# Side-chain replacements in a nanobody directed at a bacterial decarboxylase

The target was 2-oxo-4-hydroxy-4-carboxy-5-ureidoimidazoline decarboxylase from Microbacteriaceae.

Target sequence: MLNLQPSELRELLVPCLAVPRWVDEVVDAAPYDSVDSLLAGARHAATPLSPAEVAEALAEHPRIGEKPAGEGAAQNFSRGEQASTDADDAVVNAGLAEGNAEYEHRFGRIFLVRAKGRTRAEILGELRRRMLLDDATELQIVGAELADIALLRLETSLEQLS

Starting nanobody, numbered sequentially along the chain: QVQLVESGGGVVQTGDSLMLSCTVSGHLFAIYPIGWFRQTPRKQREFVAAIRYALGFTIYGNSVKGRFTVSRDNAKNMVYLRMNSLKPEDTAVYFCAVIEYMFGDVVKASQVKYWGQGTQVTVSS

In silico complex, binder last:
Amino acid sequence: MLNLQPSELRELLVPCLAVPRWVDEVVDAAPYDSVDSLLAGARHAATPLSPAEVAEALAEHPRIGEKPAGEGAAQNFSRGEQASTDADDAVVNAGLAEGNAEYEHRFGRIFLVRAKGRTRAEILGELRRRMLLDDATELQIVGAELADIALLRLETSLEQLS
Amino acid sequence: QVQLVESGGGVVQTGDSLMLSCTVSGHLFAIYPIGWFRQTPRKQREFVAAIRYALGFTIYGNSVKGRFTVSRDNAKNMVYLRMNSLKPEDTAVYFCAVIEYMFGDVVKASQVKYWGQGTQVTVSS
């Protein structure tokens, strides 16, 4: 049995995914028997996210290649997630800046990808591939990426409670 | 307590079907894509198939596309590999894998976070 008060659980969840419906649904299903059951519930509640919920979540995400500003938990997650061996590669970063601008022009939203564990060159390749998809397909992918990010962040937060 | 436990391996005839199972620790199952690789002696591990939680998205190695199906049972934290129309070339140790990330057409062994211990599949001619 996880010993988390509703307010404590809410504090853990908001930096993972700033979608009030998701936070409320996960809190409302407490208490959880284990870390595993919390993660399973959090995954279920984020599968899928509605188009409006995707828009809510994207408001807090920097573009790949932008440095996040500020000191909150979400900003700290963003800084760690974008660390890579090629973070200072000028050619790749120029490609990302150009690609981000093209993506936003076409889709009307920022490019989002689960960046943790990937090089910027790999992310640029994914951006170029997803640029070719229709809007409905790409929106579903954005929702899936947001859910993946949320679950990775939640796992990290739960590890830090020890 | 990382746990990946494969089962269902064995000896079968050319043309037969076989289903492998992998039980995955609940936190890993909720977070990461799960997949299958295989290895013959003296060769590198070959990507077979993978499935992502979100979207139910699957990808397959070219040599098994159309014959193998990967699926998941979220209530049981299990991933399955249904192998149809087996050939002697499919003889290998099959490994369940927790995959760090998944996009594109193939998963590289370098993207695997955790490996199972493997289960032998032998296809007699």
């Amino acid at each position: 049995m996880l010993n988390l008060q509703p307010s404590e659980l809410r504090e853990l969840l908001v930096p993972c995914l700033a979608v009030p419906r998701w936070v409320d649904e996960v809190v409302d299903a407490a208490p959880y028997d284990s870390v595993d059951s919390l993660l399973a519930g959090a995954r279920h509640a984020a599968t899928p996210l509605s188009p409006a919920e995707v828009a809510e979540a994207l408001a807090e995400h920097p573009r790949i290649g932008e440095k996040p500003a500020g000191e909150g938990a979400a900003q700290n997650f963003s800084r760690g997630e974008q660390a890579s061996t090629d973070a200072d590669d000028a050619v790749v970063n120029a490609g990302l800046a150009e690609g981000n601008a093209e993506y936003e022009h076409r889709f009307g939203r920022i490019f989002l990808v689960r960046a943790k564990g990937r090089t910027r060159a790999e992310i640029l390749g994914e951006l170029r591939r997803r640029m070719l998809l229709d809007d409905a397909t790409e929106l579903q992918i954005v929702g899936a990426e947001l859910a993946d990010i949320a679950l990775l962040r939640l796992e990290t937060s739960l590890e830090q409670l020890s | 307590q990382v746990q990946l436990v494969e089962s269902g391996g064995g000896v079968v005839q050319t043309g037969d079907s076989l289903m492998l199972s992998c039980t995955v620790s609940g936190h890993l199952f909720a977070i990461y894509p799960i997949g299958w690789f295989r290895q013959t002696p003296r060769k590198q591990r070959e990507f077979v198939a993978a499935i992502r939680y979100a979207l139910g998205f699957t990808i397959y190695g070219n040599s098994v596309k159309g014959r193998f199906t990967v699926s998941r049972d979220n209530a049981k934290n299990m991933v399955y590999l249904r192998m149809n129309s087996l050939k002697p070339e499919d003889t290998a140790v099959y490994f369940c894998a927790v995959i760090e990330y998944m996009f594109g057409d193939v998963v590289k062994a370098s993207q695997v976070k955790y490996w199972g211990q493997g289960t032998q599949v032998t296809v007699s001619s």

Every structure was computed, and every effect reflects a model's rating of the predicted interface, not a measurement.

## CDR2 and its neighbouring loops

The first trial made the replacement Tyr53→Trp in the binder's CDR2, where the tyrosine lay against the target's Arg43 and Thr47. Predicted affinity fell steeply, and the starting design remained the incumbent. The variant could not be placed reliably on the target. The larger ring or the missing hydroxyl may have been responsible.

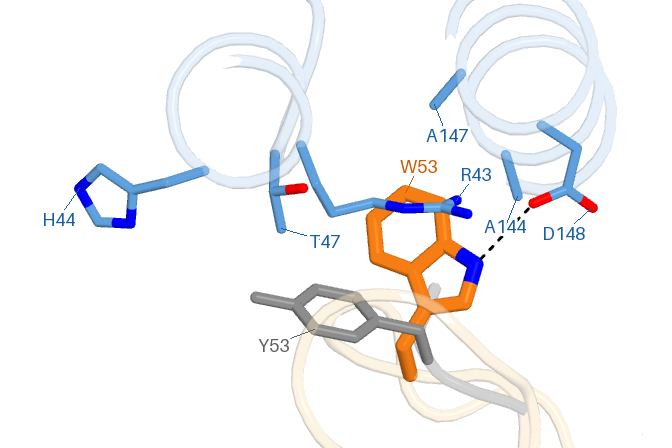
Tyr53→Trp near the target's Arg43, His44 and Thr47, with the old side chain in gray, the new in orange and target residues in blue. The close-ups each come from a single predicted structure, whose polar contacts are dashed; the description keeps to bonds found in a majority of the models.

The second trial combined Tyr32→Ile in CDR1 with Tyr53→Met and Leu55→Tyr in CDR2. On the target, Tyr32 had touched Leu152, Tyr53 had touched Arg43 and Thr47, and Leu55 had covered Gln140, Ile141 and Ala144. A large predicted loss followed, again without a dependable binding arrangement. Removing two aromatic contacts while enlarging position 55 may have spoiled the fit, but their effects could not be separated.

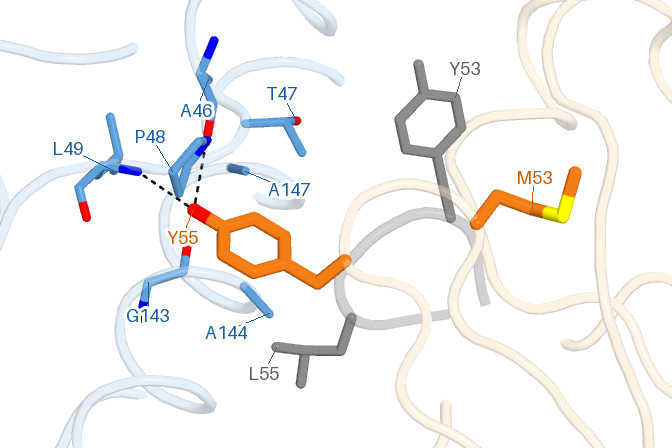
Leu55→Tyr and Tyr53→Met near the target's Thr47, Ala144 and Ala147.

## The CDR1 and CDR3 contacts

The third trial paired Gly26→Ala with Tyr32→Phe in CDR1, where the glycine grazed the target's Asp36 and the tyrosine met its Leu152. Predicted affinity dropped far below the incumbent's. Ala26 rested against Asp36 and Phe32 kept Leu152, but the binder's His27 lost its backbone hydrogen bond to Asp36. In CDR2, Phe57 took up the target's Gln140 and Ala144 as Leu55 left the former and Ala54 the latter. Either glycine's flexibility or tyrosine's hydroxyl may have helped position the loops.

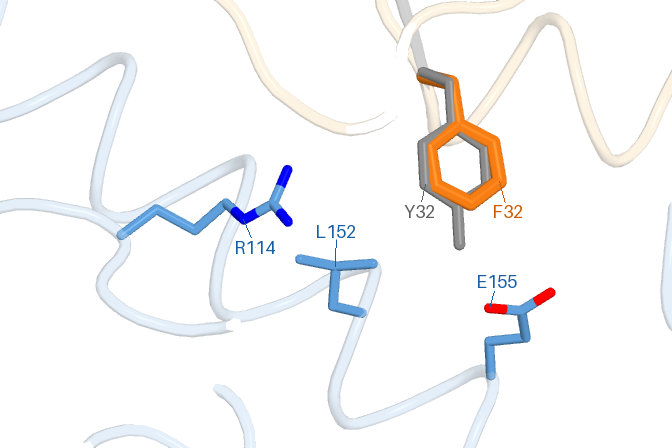
Tyr32→Phe beside the target's Arg114, Leu152 and Glu155.

Arg52→Ser in CDR2 and Phe103→Trp in CDR3 came next. The arginine had lain over the target's Ala144 and formed salt bridges with Glu145 and Asp148, while the phenylalanine touched its Arg118, Glu122 and Glu126. The predicted loss was severe, and no credible complex emerged. A short, neutral serine cannot replace those salt bridges, which offers a likely explanation, although the bulkier tryptophan may have contributed.

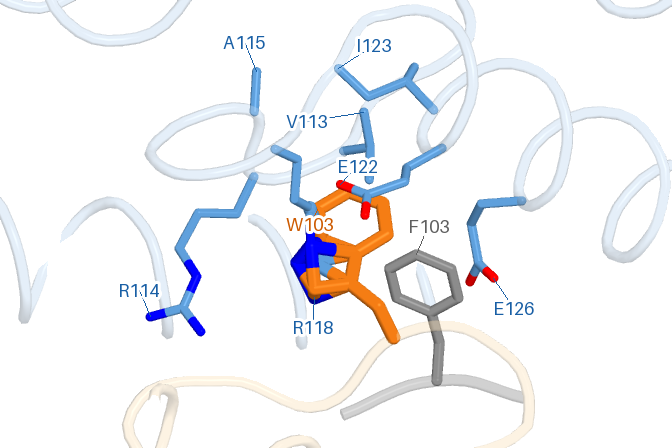
Phe103→Trp among the target's Arg118, Glu122 and Glu126.

The fifth trial introduced Gly26→Pro and Ile31→Thr in CDR1. Gly26 only skirted the target's Asp36, whereas Ile31 nestled against its Leu151, Leu152 and Glu155 and made a backbone hydrogen bond to Arg43. Predicted affinity fell sharply, leaving the variant's placement uncertain. Threonine offers less hydrophobic surface to the leucines and proline restricts the backbone, so either could have been costly.

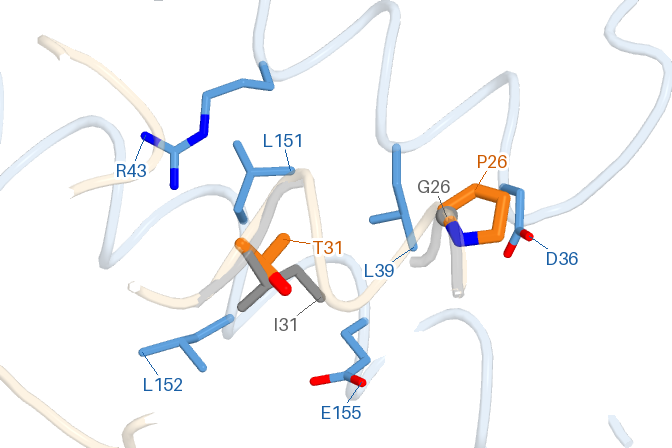
Ile31→Thr and Gly26→Pro, laid onto the earlier design's pose, near the target's Asp36, Arg43, Leu151 and Leu152.

The sixth trial joined Tyr53→Trp to Tyr101→Trp and Phe103→Ser in CDR3. Tyr53 had met the target's Arg43 and Thr47. Both CDR3 rings had touched its Arg118 and Glu122, with Tyr101 hydrogen-bonding to Glu122 and Phe103 also reaching Glu126. The result was a large predicted loss with no trustworthy geometry. Because Tyr53→Trp had been so damaging alone, this said little about the CDR3 replacements.

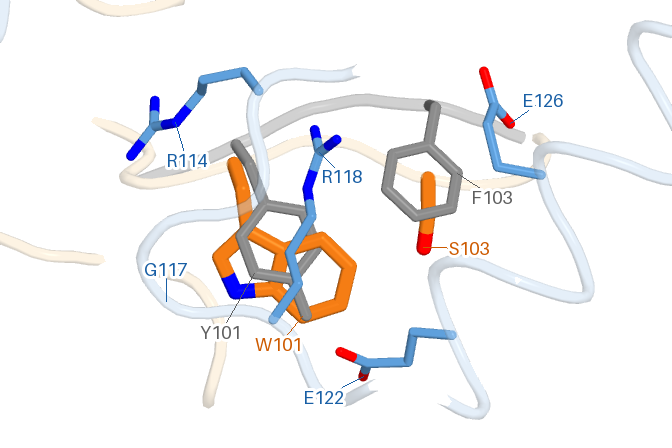
Tyr101→Trp and Phe103→Ser, laid onto the earlier design's pose, near the target's Arg118, Glu122 and Glu126.

## CDR2 at the helix bearing Gln140 and Ala144

In the seventh trial, Leu55→Val shortened the binder side chain covering the target's Gln140, Ile141 and Ala144. Predicted affinity rose, and the variant became the incumbent. Val55 only brushed Gln140 and the binder's Ala54 left Ala144, while its Phe57 settled onto both target residues. The smaller side chain plausibly made room for the ring. A similar shift had accompanied the third trial's loss, however, so that contact did not guarantee a gain.

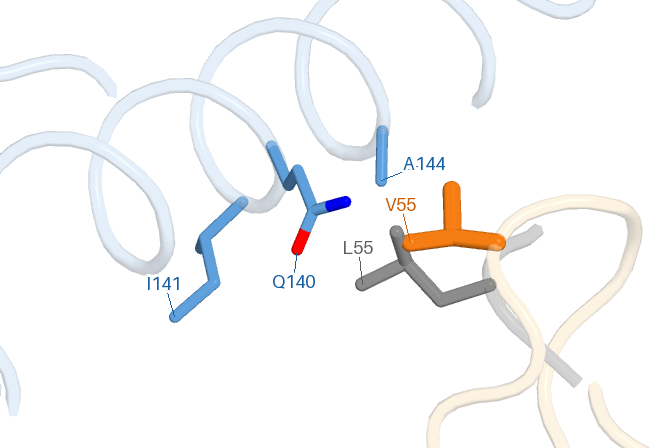
Leu55→Val beside the target's Gln140, Ile141 and Ala144.

## CDR3 at the target's Arg114 and Arg118

The eighth trial tested Tyr101→Asn, at a binder position that in the incumbent leaned on the target's Arg118. This brought a predicted loss and was not kept. Asn101 still touched Arg118, so the contacts alone did not explain the difference. A small amide probably covers arginine less well than an aromatic ring, which can also attract its positive charge.

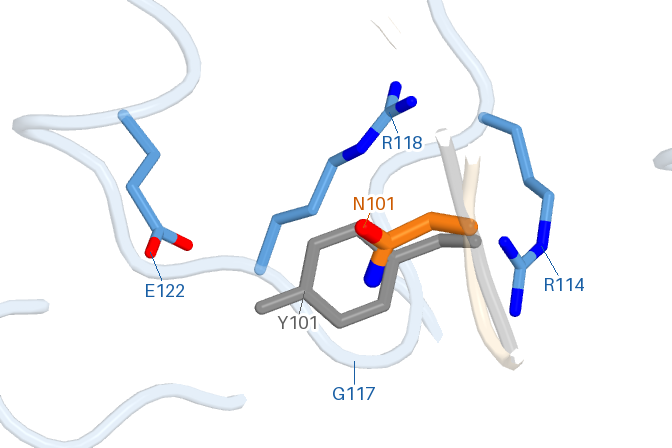
Tyr101→Asn near the target's Arg114, Arg118 and Glu122.

The ninth trial combined Glu100→Asp with Tyr101→Trp. The glutamate had formed a salt bridge with the target's Arg114, next to the tyrosine's contact with Arg118. A predicted gain made this the new incumbent. Asp100 bridged to both arginines and made a backbone hydrogen bond to Arg114, while Trp101 spanned the target's Arg118 and Glu122. A shorter acid and a broader ring may have fitted this charged patch more closely, though neither could be credited alone.

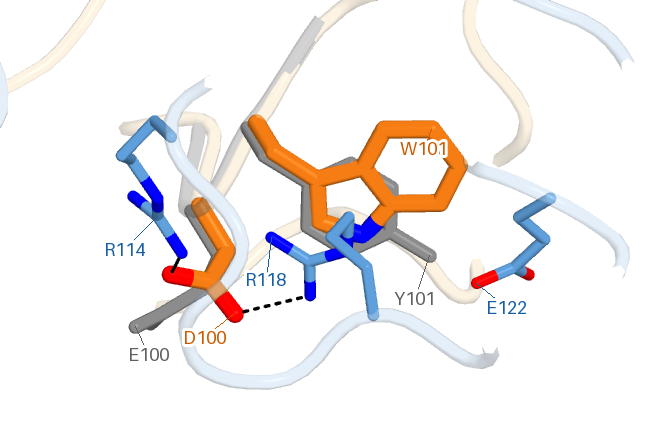
Tyr101→Trp and Glu100→Asp with the target's Arg114, Arg118 and Glu122.

## CDR1 and its partners across the interface

Tyr32→Gln and Tyr53→Trp, in the tenth trial, altered the binder rings that met the target's Leu152 and its Arg43 and Thr47, respectively. Predicted affinity declined markedly. Gln32 left Leu152 and scarcely reached the target's Arg114, and the binder's Asp100 lost its bridge to Arg118. Trp53 kept both of the tyrosine's contacts, so its poor showing alone remained unexplained. Uncovering the hydrophobic leucine may have added to the loss.

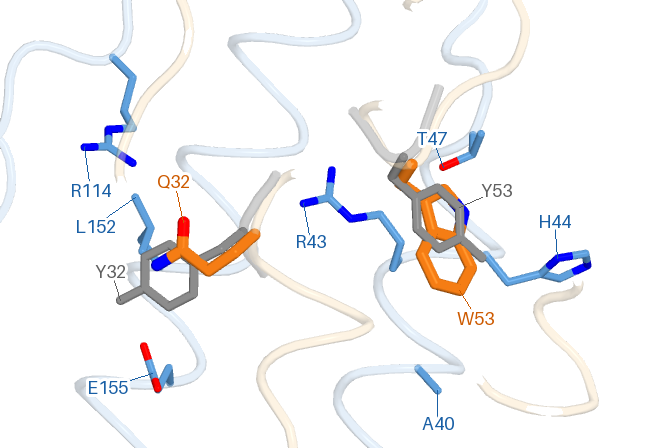
Tyr53→Trp and Tyr32→Gln near the target's Arg43, Thr47, Arg114 and Leu152.

The eleventh trial made Ala30→Ser, where the binder's alanine touched the target's Leu39 and formed a backbone hydrogen bond to Arg43. Predicted affinity was essentially unchanged, and the incumbent stood. Serine preserved both interactions, as might be expected of a similarly small residue. The bridge from the binder's Asp100 to Arg118 disappeared here too, suggesting that it mattered little.

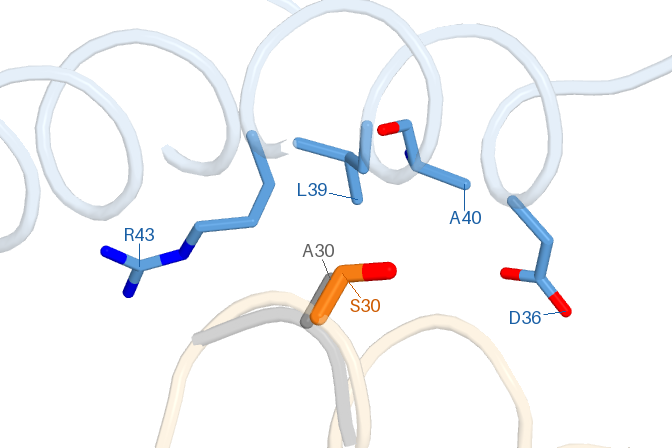
Ala30→Ser beside the target's Leu39, Ala40 and Arg43.

The twelfth trial altered all three loops with His27→Lys, Gly56→Asp and Phe103→Ser. His27 had made a backbone hydrogen bond to the target's Asp36, Gly56 had no persistent partner, and Phe103 lay against the target's Val113, Arg118, Glu122 and Glu126. Predicted affinity rose, and all three were carried forward. Lys27 reached the target's Leu39 and formed a salt bridge with its Glu155, while Ser103 hydrogen-bonded to Glu126. Asp56 found no steady contact, and Asp100 lost its bridge to Arg118. Giving two target glutamates polar partners plausibly helped, but no replacement was isolated.

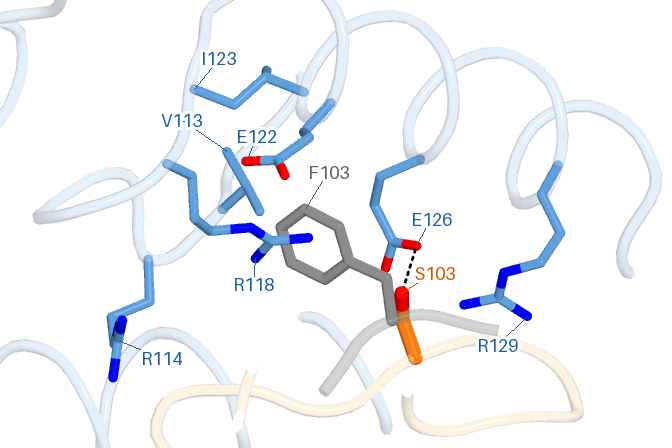
Phe103→Ser among the target's Val113, Arg118, Glu122 and Glu126.

Ala30→Lys and Asp100→Asn were tried next. Ala30 had engaged the target's Leu39 and Arg43, and Asp100 had held its Arg114 through a salt bridge and a backbone hydrogen bond. The predicted loss was large, and the binder found no convincing position. Both replacements were plausible causes, since one put a long, positive side chain near Arg43 and the other removed the charge paired with Arg114.

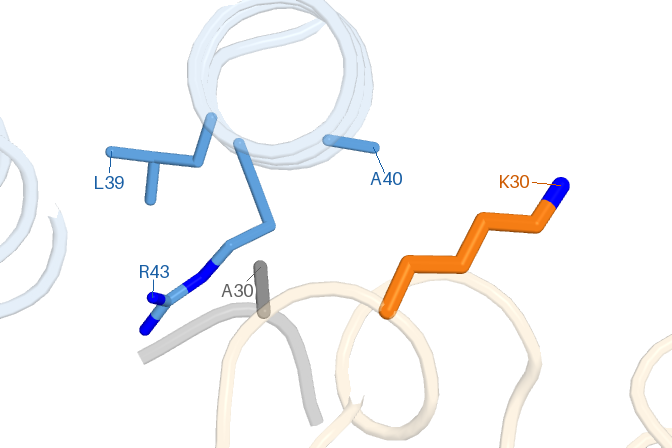
Ala30→Lys near the target's Leu39, Ala40 and Arg43.

The fourteenth trial paired Gly26→Trp, at the binder's glancing contact with the target's Asp36, with Ser103→Gly, at its hydrogen bond to Glu126. Predicted affinity fell substantially. Trp26 lay against the target's Asp36 and Ala40, while Gly103 kept only faint contact with its Glu126 and Arg129. The lost hydrogen bond, a distorted CDR1 or both may have outweighed the added surface.

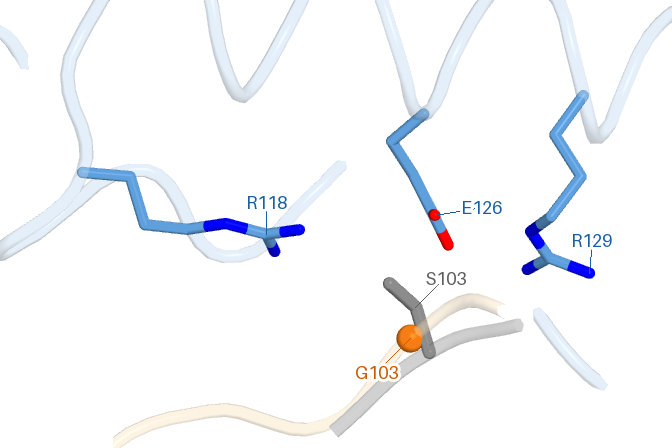
Ser103→Gly near the target's Arg118, Glu126 and Arg129.

In the fifteenth trial, Lys27→Pro replaced the binder residue that touched the target's Leu39 and paired with its Glu155. A large predicted loss resulted. Pro27 met the target's Asp36 instead, and the salt bridge was gone. This supported a role for the lysine, although proline's rigidity may also have disturbed the loop.

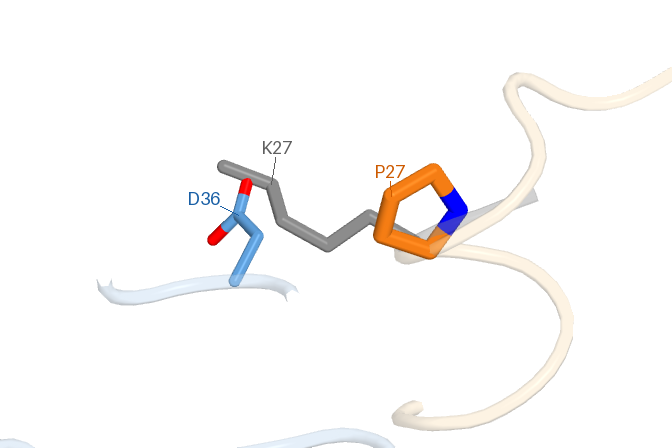
Lys27→Pro beside the target's Asp36, with the old binder laid onto the new pose.

## What the target asks of a binder

The best design was the twelfth trial's, carrying His27→Lys, Leu55→Val, Gly56→Asp, Glu100→Asp, Tyr101→Trp and Phe103→Ser. Its predicted affinity far exceeded that of the starting nanobody, and its interface was modelled with confidence.

Final sequence: QVQLVESGGGVVQTGDSLMLSCTVSGKLFAIYPIGWFRQTPRKQREFVAAIRYAVDFTIYGNSVKGRFTVSRDNAKNMVYLRMNSLKPEDTAVYFCAVIDWMSGDVVKASQVKYWGQGTQVTVSS

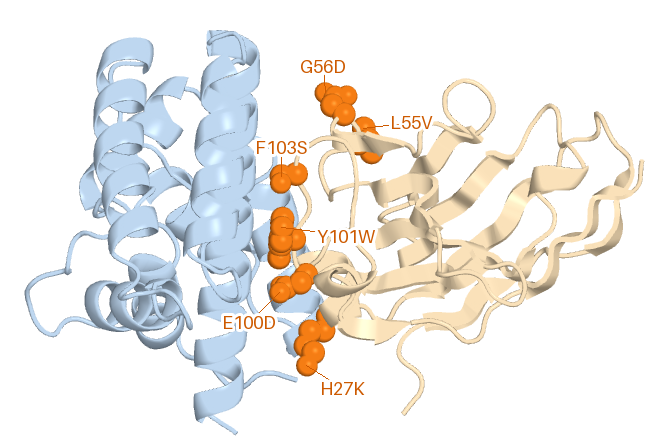
The whole final complex, with the target in pale blue, the binder in pale orange and side chains that differ from the start as orange spheres.

The predictions favored complementary charges: the binder's Lys27 against the target's Glu155, Arg52 against Glu145 and Asp148, and an acid at 100 against Arg114. Elsewhere in CDR3, they favored an aromatic ring at 101 over the target's Arg118 and Glu122, and a small hydrogen-bond donor at 103 facing Glu126.

In CDR1, the preferred pattern was a small residue at 30 beside the target's Leu39 and Arg43, with Ile31 and Tyr32 covering its Leu152. In CDR2, it was Tyr53 against the target's Arg43 and Thr47, and a compact valine at 55 that left Phe57 on its Gln140, Ile141 and Ala144.

The clearest replacements to avoid, each a predicted loss on its own, were Tyr53→Trp, Lys27→Pro and, less severely, Tyr101→Asn. The predictions also disfavored replacing Gly26, Ile31 or Tyr32, putting lysine at 30, neutralizing position 52 or 100, and placing tryptophan or glycine at 103, though that evidence came only from combined replacements.